Biochemist: The target is a bacterial HEPN domain-containing protein: MDEKIRYWVDIAEYDLATAEAMLKAERYLYVGFMCHQAIEKILKAHYQLMKGKMPPKTHNILFLLKETALFDSLSGQQKAFMEMLLPMNIETRYPEYRDRLFKSLDREKCSKILHETREMHAWIKEKLKEKQDVMQAQPKMS

The starting nanobody is: DVQLQASGGGSVQAGGSLRLSCVASQNIDDFPLLGWYRQVPGSQRERVALIVEDVTDYAGSVEGRFTISRDNAKNSIYLQMNNLKPEDSAVYYCRALDIDTYWGQGTQVTVSS

The two are predicted to dock like this:
Amino acid sequence: MDEKIRYWVDIAEYDLATAEAMLKAERYLYVGFMCHQAIEKILKAHYQLMKGKMPPKTHNILFLLKETALFDSLSGQQKAFMEMLLPMNIETRYPEYRDRLFKSLDREKCSKILHETREMHAWIKEKLKEKQDVMQAQPKMS
Amino acid sequence: DVQLQASGGGSVQAGGSLRLSCVASQNIDDFPLLGWYRQVPGSQRERVALIVEDVTDYAGSVEGRFTISRDNAKNSIYLQMNNLKPEDSAVYYCRALDIDTYWGQGTQVTVSS
């Protein structure tokens, strides 16, 4: 595995572990945020593989899904989950929005968000592995 | 609580144009997703066009013919529909998503050949 791709994969997994720690600590706002970050980074790993270069400095997961050609492969349920993650990117939101989000989250909802995030992350990681296997079956010349 | 009022539907002949409008009851500038969907009887509501923050997205069947836009000063979302086809006939719904999702009441578009 390319060192740059491994970087994105490793830090996406770190973000998932952080989301779990935030759930245990009842820091629900940051469970959602870390789930968004994990998906962003595993998509950036896929971008790095497909484009052979660093992904742009973006947090837009729709952009990354389109650039990695994964968007049309998502089921309706997967698309609905990705939409639900959009509000979790709290770094770009006004304080009133963050207050409303804070009040809307609890342990049950965050547990479900984390579970679905792990499923989506595993699905994207499997697509990454499938693409790597195809590319390794056609080695470069010289 | 956000109320969305959709308008601009109607009957046109194939090849014609329509412009749909959706007015929100409050500021929607920071909503992460704004969009238009459509539904024919007996089918699920399907995506037509989205604005996700600074990225637009179109269903393949409408790309090149439809344009989604917004006017933040008017709390409005638009769908410009050009070169309309009979298969574009549907009820069109606008959507705004923040923490919750809000739907307009729908506006009927009918395209005759």

Structural biologist: All structures and binding outcomes here are computed predictions, not measurements.

Biochemist: What do the binder changes P32→R, V55→T and I99→L do?

Structural biologist: P32 in CDR1 rests on target L86, P87 and R93, V55 in CDR2 on target N60, and I99 in CDR3 on target R100 and L101. The modelled interface improves, making this candidate the baseline. T55 hydrogen-bonds to N60 and reaches target L62 and F63, while L99 keeps isoleucine's partners. Threonine's hydroxyl may help enough to offset placing R32 beside the positive R93.

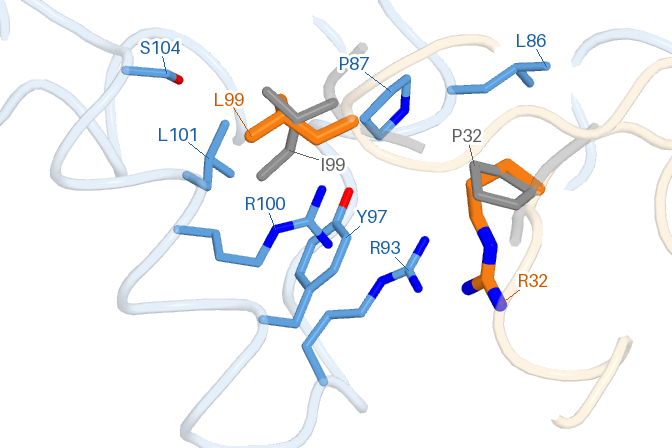
P32→R and I99→L near target L86, R93 and R100, with old side chains gray, new ones orange and target residues blue. Only one of the repeated predictions is pictured each time, with dashes for its possible hydrogen bonds; the text goes by what most predictions agree on, which may be fewer bonds.

Biochemist: What about V52→P, T55→P and L99→F?

Structural biologist: In CDR2, V52's backbone and T55 hydrogen-bond to target N60, while L99 meets target R100 and L101. This candidate scores far below the baseline and cannot be placed reliably. Proline lacks a backbone amide hydrogen and may distort CDR2, though phenylalanine could also contribute.

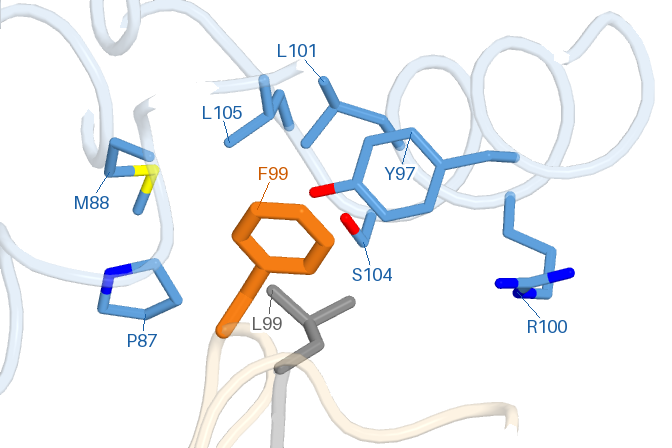
L99→F beside target Y97, R100 and L101.

Biochemist: And D54→L with D98→L?

Structural biologist: D54 in CDR2 grazes target N60, and D98 in CDR3 forms a salt bridge with target R100. Predicted binding is greatly reduced. L54 finds no lasting partner, and L98 leans on target Y97, probably a poor exchange for the charge pair.

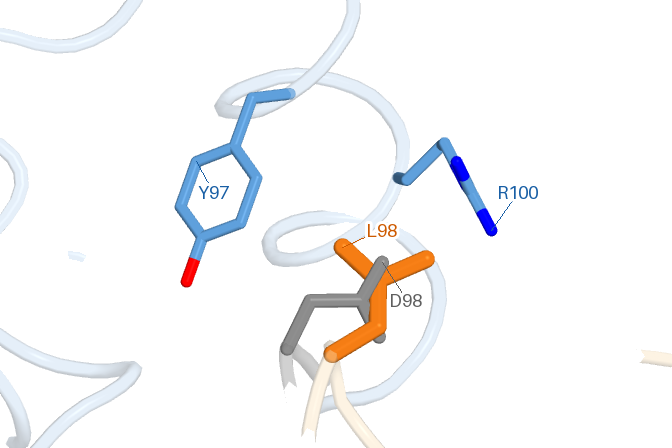
D98→L with target Y97 and R100.

Biochemist: How do D98→E and Y102→H fare?

Structural biologist: D98 pairs with target R100, which Y102 in CDR3 only brushes. Predicted binding is essentially unchanged, so the baseline stays. E98 keeps the bridge and adds target Y97, while H102 has no stable contact. Either acid seems to serve.

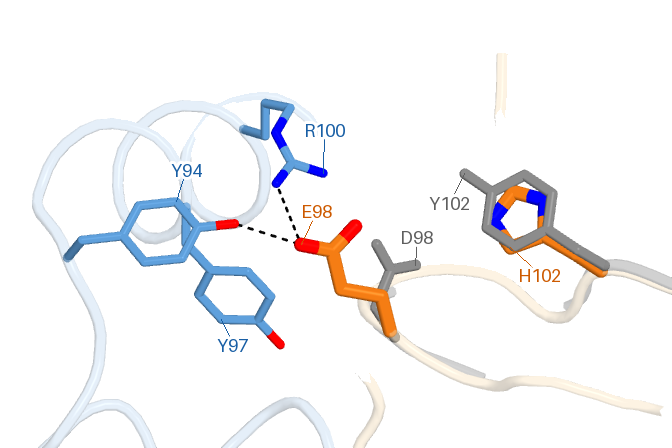
D98→E and Y102→H near target Y97 and R100.

Biochemist: What happens with R32→K, E53→Y and D57→N?

Structural biologist: R32 touches target L86 and R93. In CDR2, E53 skims target N60, and D57 meets target F71 and pairs with target K66. The modelled interface deteriorates. K32 keeps arginine's partners and Y53 lies against target H59 and N60, but N57 hardly engages. Losing the salt bridge without a replacement may be the cost.

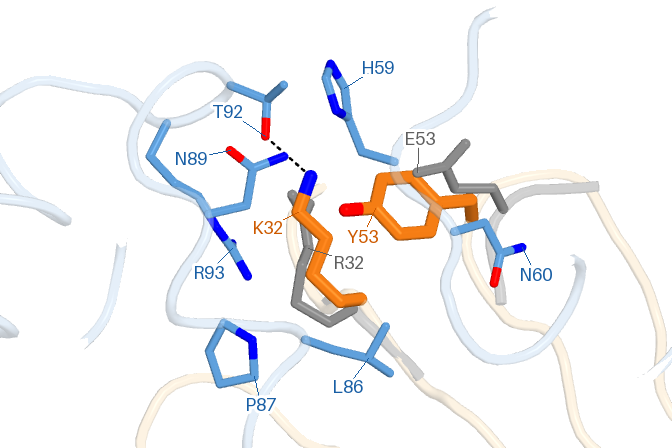
R32→K and E53→Y among target H59, N60, L86 and R93.

Biochemist: And D30→S, R32→Q and D98→V?

Structural biologist: D30 in CDR1 brushes target R93 and Y94, R32 meets target L86 and R93, and D98 bridges to target R100. This is expected to be a much weaker binder, with no dependable bound arrangement. Removing the acid at 98 is again a suspect, but is not isolated.

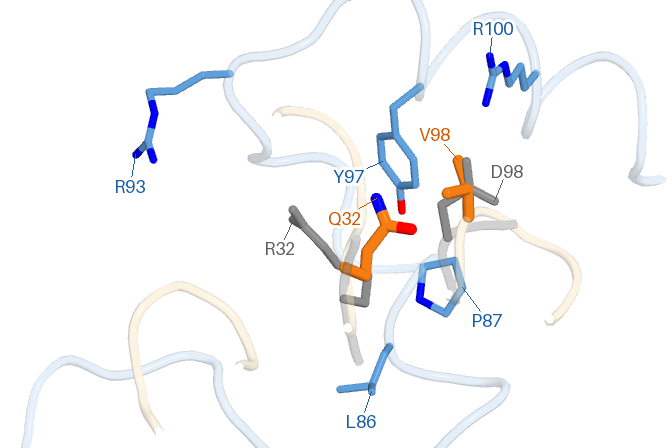
R32→Q and D98→V near target L86, R93 and R100.

Biochemist: What do T56→S and L99→G give?

Structural biologist: T56 in CDR2 lightly touches target K66, and L99 lies against target R100 and L101. Predicted binding is sharply reduced, and the binder's placement is uncertain. Glycine probably removes useful packing and loosens CDR3, though serine may share the blame.

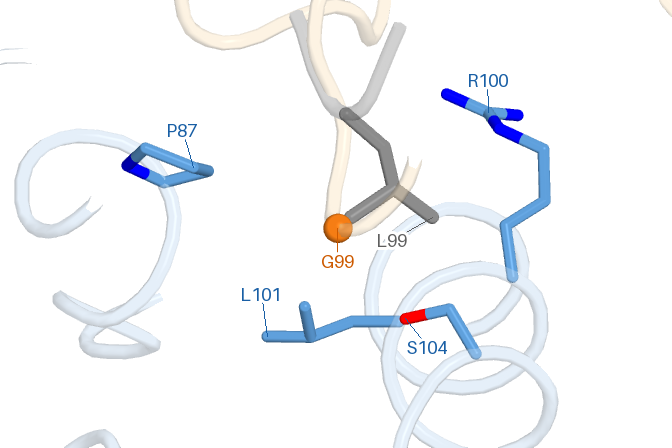
L99→G beside target R100 and L101.

Biochemist: How about D57→Y and T101→D?

Structural biologist: D57 touches target F71 and pairs with target K66, but sits near the negative target D72. T101 in CDR3 has no regular partner. This candidate scores above the baseline and replaces it. Y57 covers target L62 and F71 and hydrogen-bonds to D72, while D101 stays unengaged. Binder framework R47 gains a salt bridge to target E83, and binder T56 a backbone hydrogen bond to K66. Tyrosine is the likelier cause, its ring suiting the hydrophobic patch and its hydroxyl the acid.

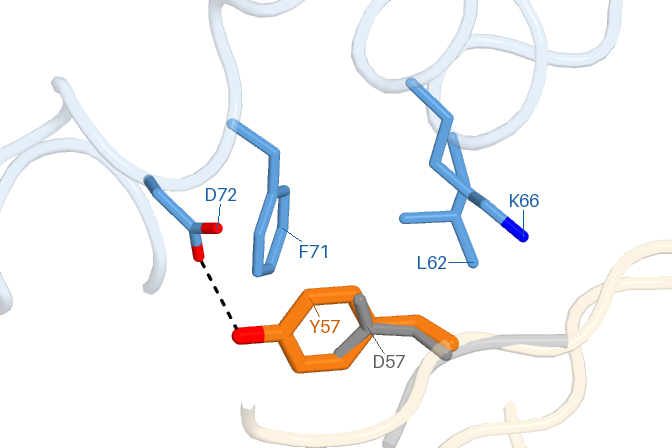
D57→Y among target L62, K66, F71 and D72.

Biochemist: What about R32→P and L99→I, the starting residues?

Structural biologist: R32 now touches target L86 and R93 and hydrogen-bonds to target N89's backbone. L99 meets target Y97, R100 and L101. Predicted binding is improved, and both changes join the baseline. P32 sits on target L86 and P87, binder L97 also reaches P87, and I99 keeps the same neighbors. Relieving repulsion with R93 may explain it. This also hints that T55 drove the first gain.

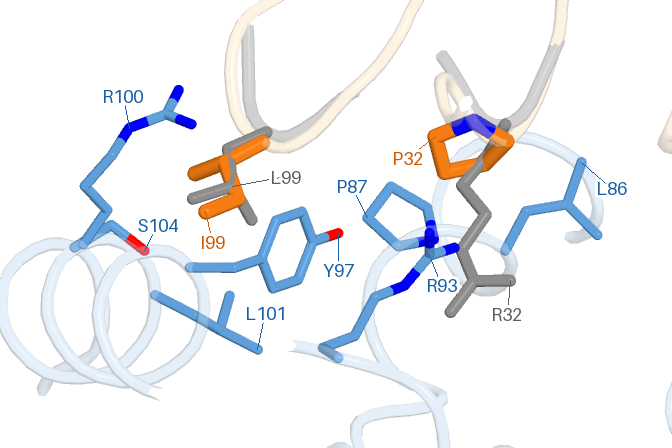
L99→I and R32→P near target L86, P87, R100 and L101.

Biochemist: And L33→H with D54→L?

Structural biologist: L33 in CDR1 nestles against target E83 and L86, while D54 grazes target N60. The modelled interface deteriorates severely. H33 loses L86, binder L97 loses target P87, and L54 stays peripheral. A polar ring probably fits poorly here, although D54→L has now appeared in two large setbacks.

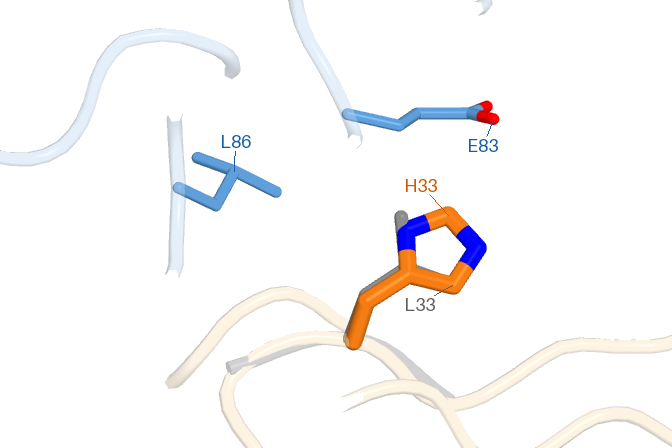
L33→H beside target E83 and L86.

Biochemist: What follows from P32→A and D54→R?

Structural biologist: P32 rests on target L86 and P87, and D54 skims target N60. The candidate scores about level with the baseline and is not kept. A32 holds both partners and R54 has no persistent contact, suggesting that a small side chain suffices at 32 and the acid at 54 is dispensable.

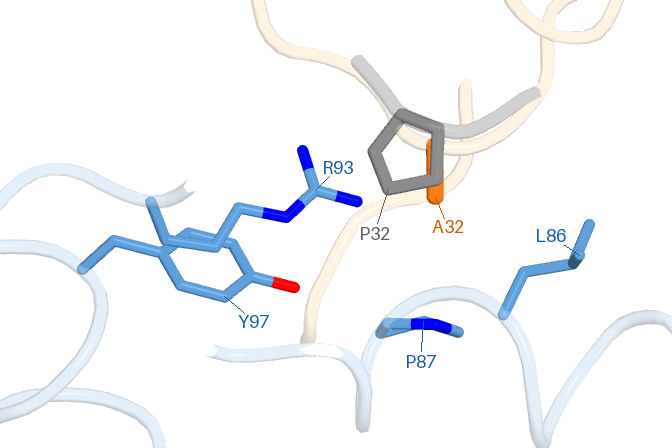
P32→A with target L86 and P87.

Biochemist: How do L50→F and V52→T fare?

Structural biologist: L50 in CDR2 only brushes target L62, F71 and E83. V52 contacts target L62 and L86, its backbone bonding to target N60. This is expected to be a weaker binder. F50 meets L62 and F71, and T52 bonds to N60, but binder positions 52, 55 and 57 all lose L62, and T55 loses its hydrogen bond. Added bulk or polarity may shift CDR2, and new contacts from binder D54 apparently cannot compensate.

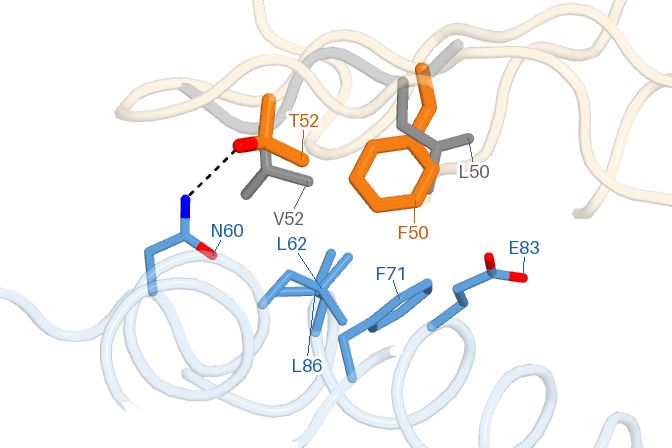
V52→T and L50→F among target N60, L62, F71 and L86.

Biochemist: What about L50→Y and T55→N?

Structural biologist: L50 makes only those light contacts, while T55 bonds to target N60 and touches target L62 and F63. Predicted binding is reduced. Y50 reaches L62, but N55 retains only F63. Hydrogen bonds from binder Y37 to target E83 and binder Y57 to target D72 disappear. The ring may crowd its neighbors, and asparagine may fit less well than threonine.

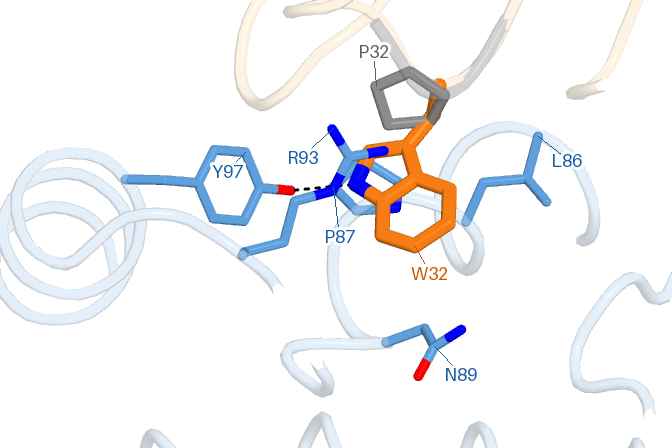
P32→W near target L86, P87, R93 and Y97.

Biochemist: Setting that pair aside, the candidate that precedes it carries P32→W and R95→N. How does it fare?

Structural biologist: P32 sits on target L86 and P87, and R95 in CDR3 forms a salt bridge with target E83. It scores far below the baseline. W32 keeps proline's partners, adds target N89 and R93 and hydrogen-bonds to target Y97, but N95 makes no lasting contact. The lost bridge probably matters, though tryptophan's bulk could also hurt. Neither this pair nor L50→Y with T55→N is kept.

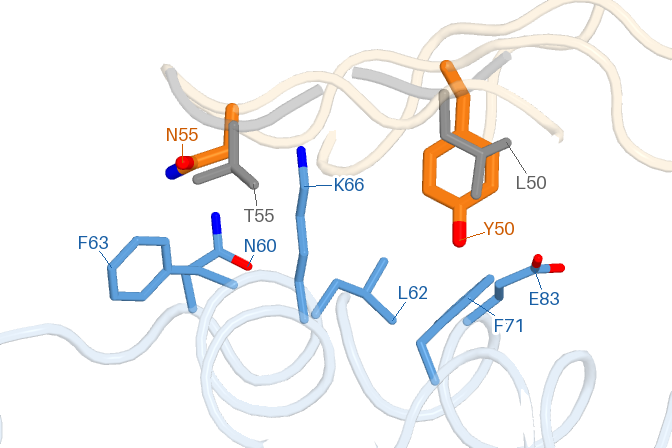
T55→N and L50→Y among target N60, L62, F63 and E83.

Biochemist: And P32→A with D100→G?

Structural biologist: P32 meets target L86 and P87, and D100 in CDR3 grazes target R100. Predicted binding is about unchanged, so the baseline stands. Both replacements keep those contacts, suggesting that D100 contributes little.

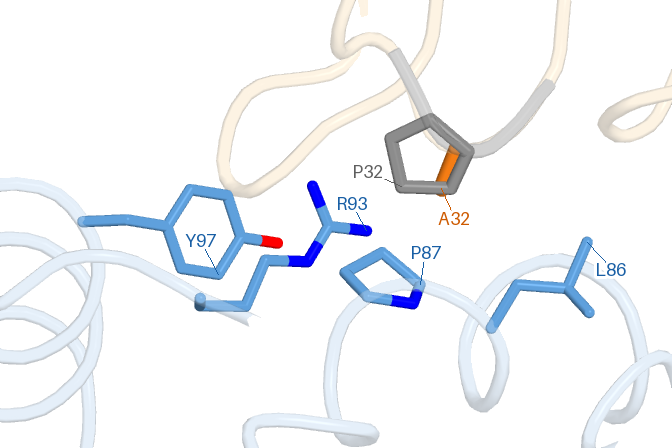
P32→A beside target L86, P87 and R93.

Biochemist: What do Y57→D and I99→F do?

Structural biologist: Y57 covers target L62 and F71 and bonds to target D72, while I99 meets target Y97, R100 and L101. The modelled interface deteriorates greatly. D57 regains its bridge to target K66 and F99 adds target S104, but binder R47 loses its bridge to target E83. Giving up tyrosine is a likely cause, and phenylalanine may also be too large.

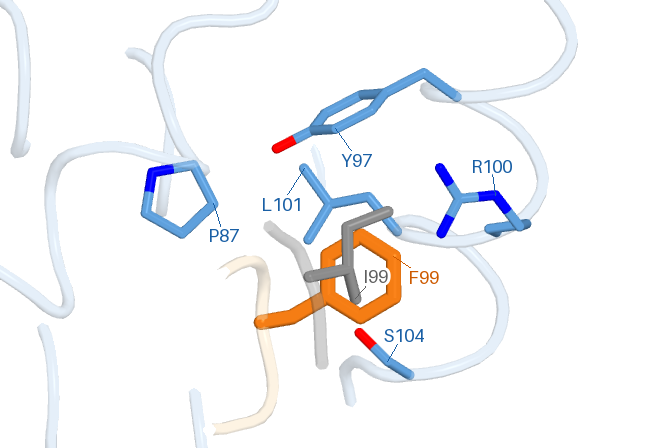
I99→F among target Y97, R100, L101 and S104.

Biochemist: Which design comes out best?

Structural biologist: The one carrying V55→T, D57→Y and T101→D, which scores far above the start and has a confidently predicted interface: DVQLQASGGGSVQAGGSLRLSCVASQNIDDFPLLGWYRQVPGSQRERVALIVEDTTYYAGSVEGRFTISRDNAKNSIYLQMNNLKPEDSAVYYCRALDIDDYWGQGTQVTVSS

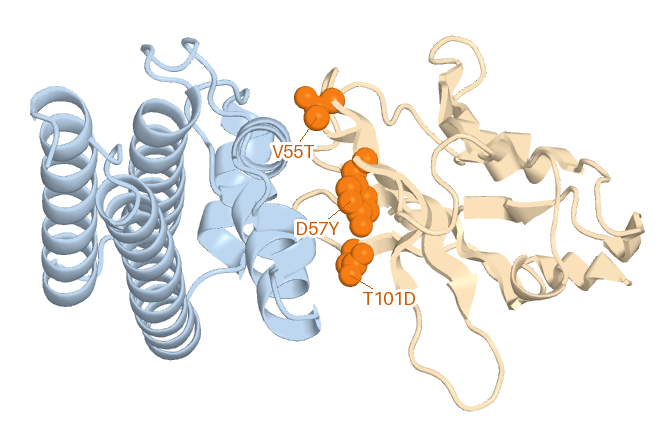
The whole final complex, with the target pale blue, the binder pale orange and side chains that differ from the start as orange spheres.

Biochemist: So what does this target want from a binder?

Structural biologist: Around target N60, L62, F63, F71 and D72, the predictions favor a CDR2 combining hydrophobic packing with hydrogen bonds: valine at 52, threonine at 55 and tyrosine at 57. Near target L86 and P87 they favor proline or alanine at binder 32 and leucine at 33. Target E83 suits binder Y37, R47 and R95, while target R100 and its neighbors suit an acid at binder 98 and a branched aliphatic residue at 99.

They disfavor candidates that remove the binder's charges at 95 or 98, or introduce prolines at 52 and 55, aromatic rings at 50, histidine at 33, leucine at 54, or glycine or phenylalanine at 99. Because the changes come in combinations, each single-position preference remains an inference.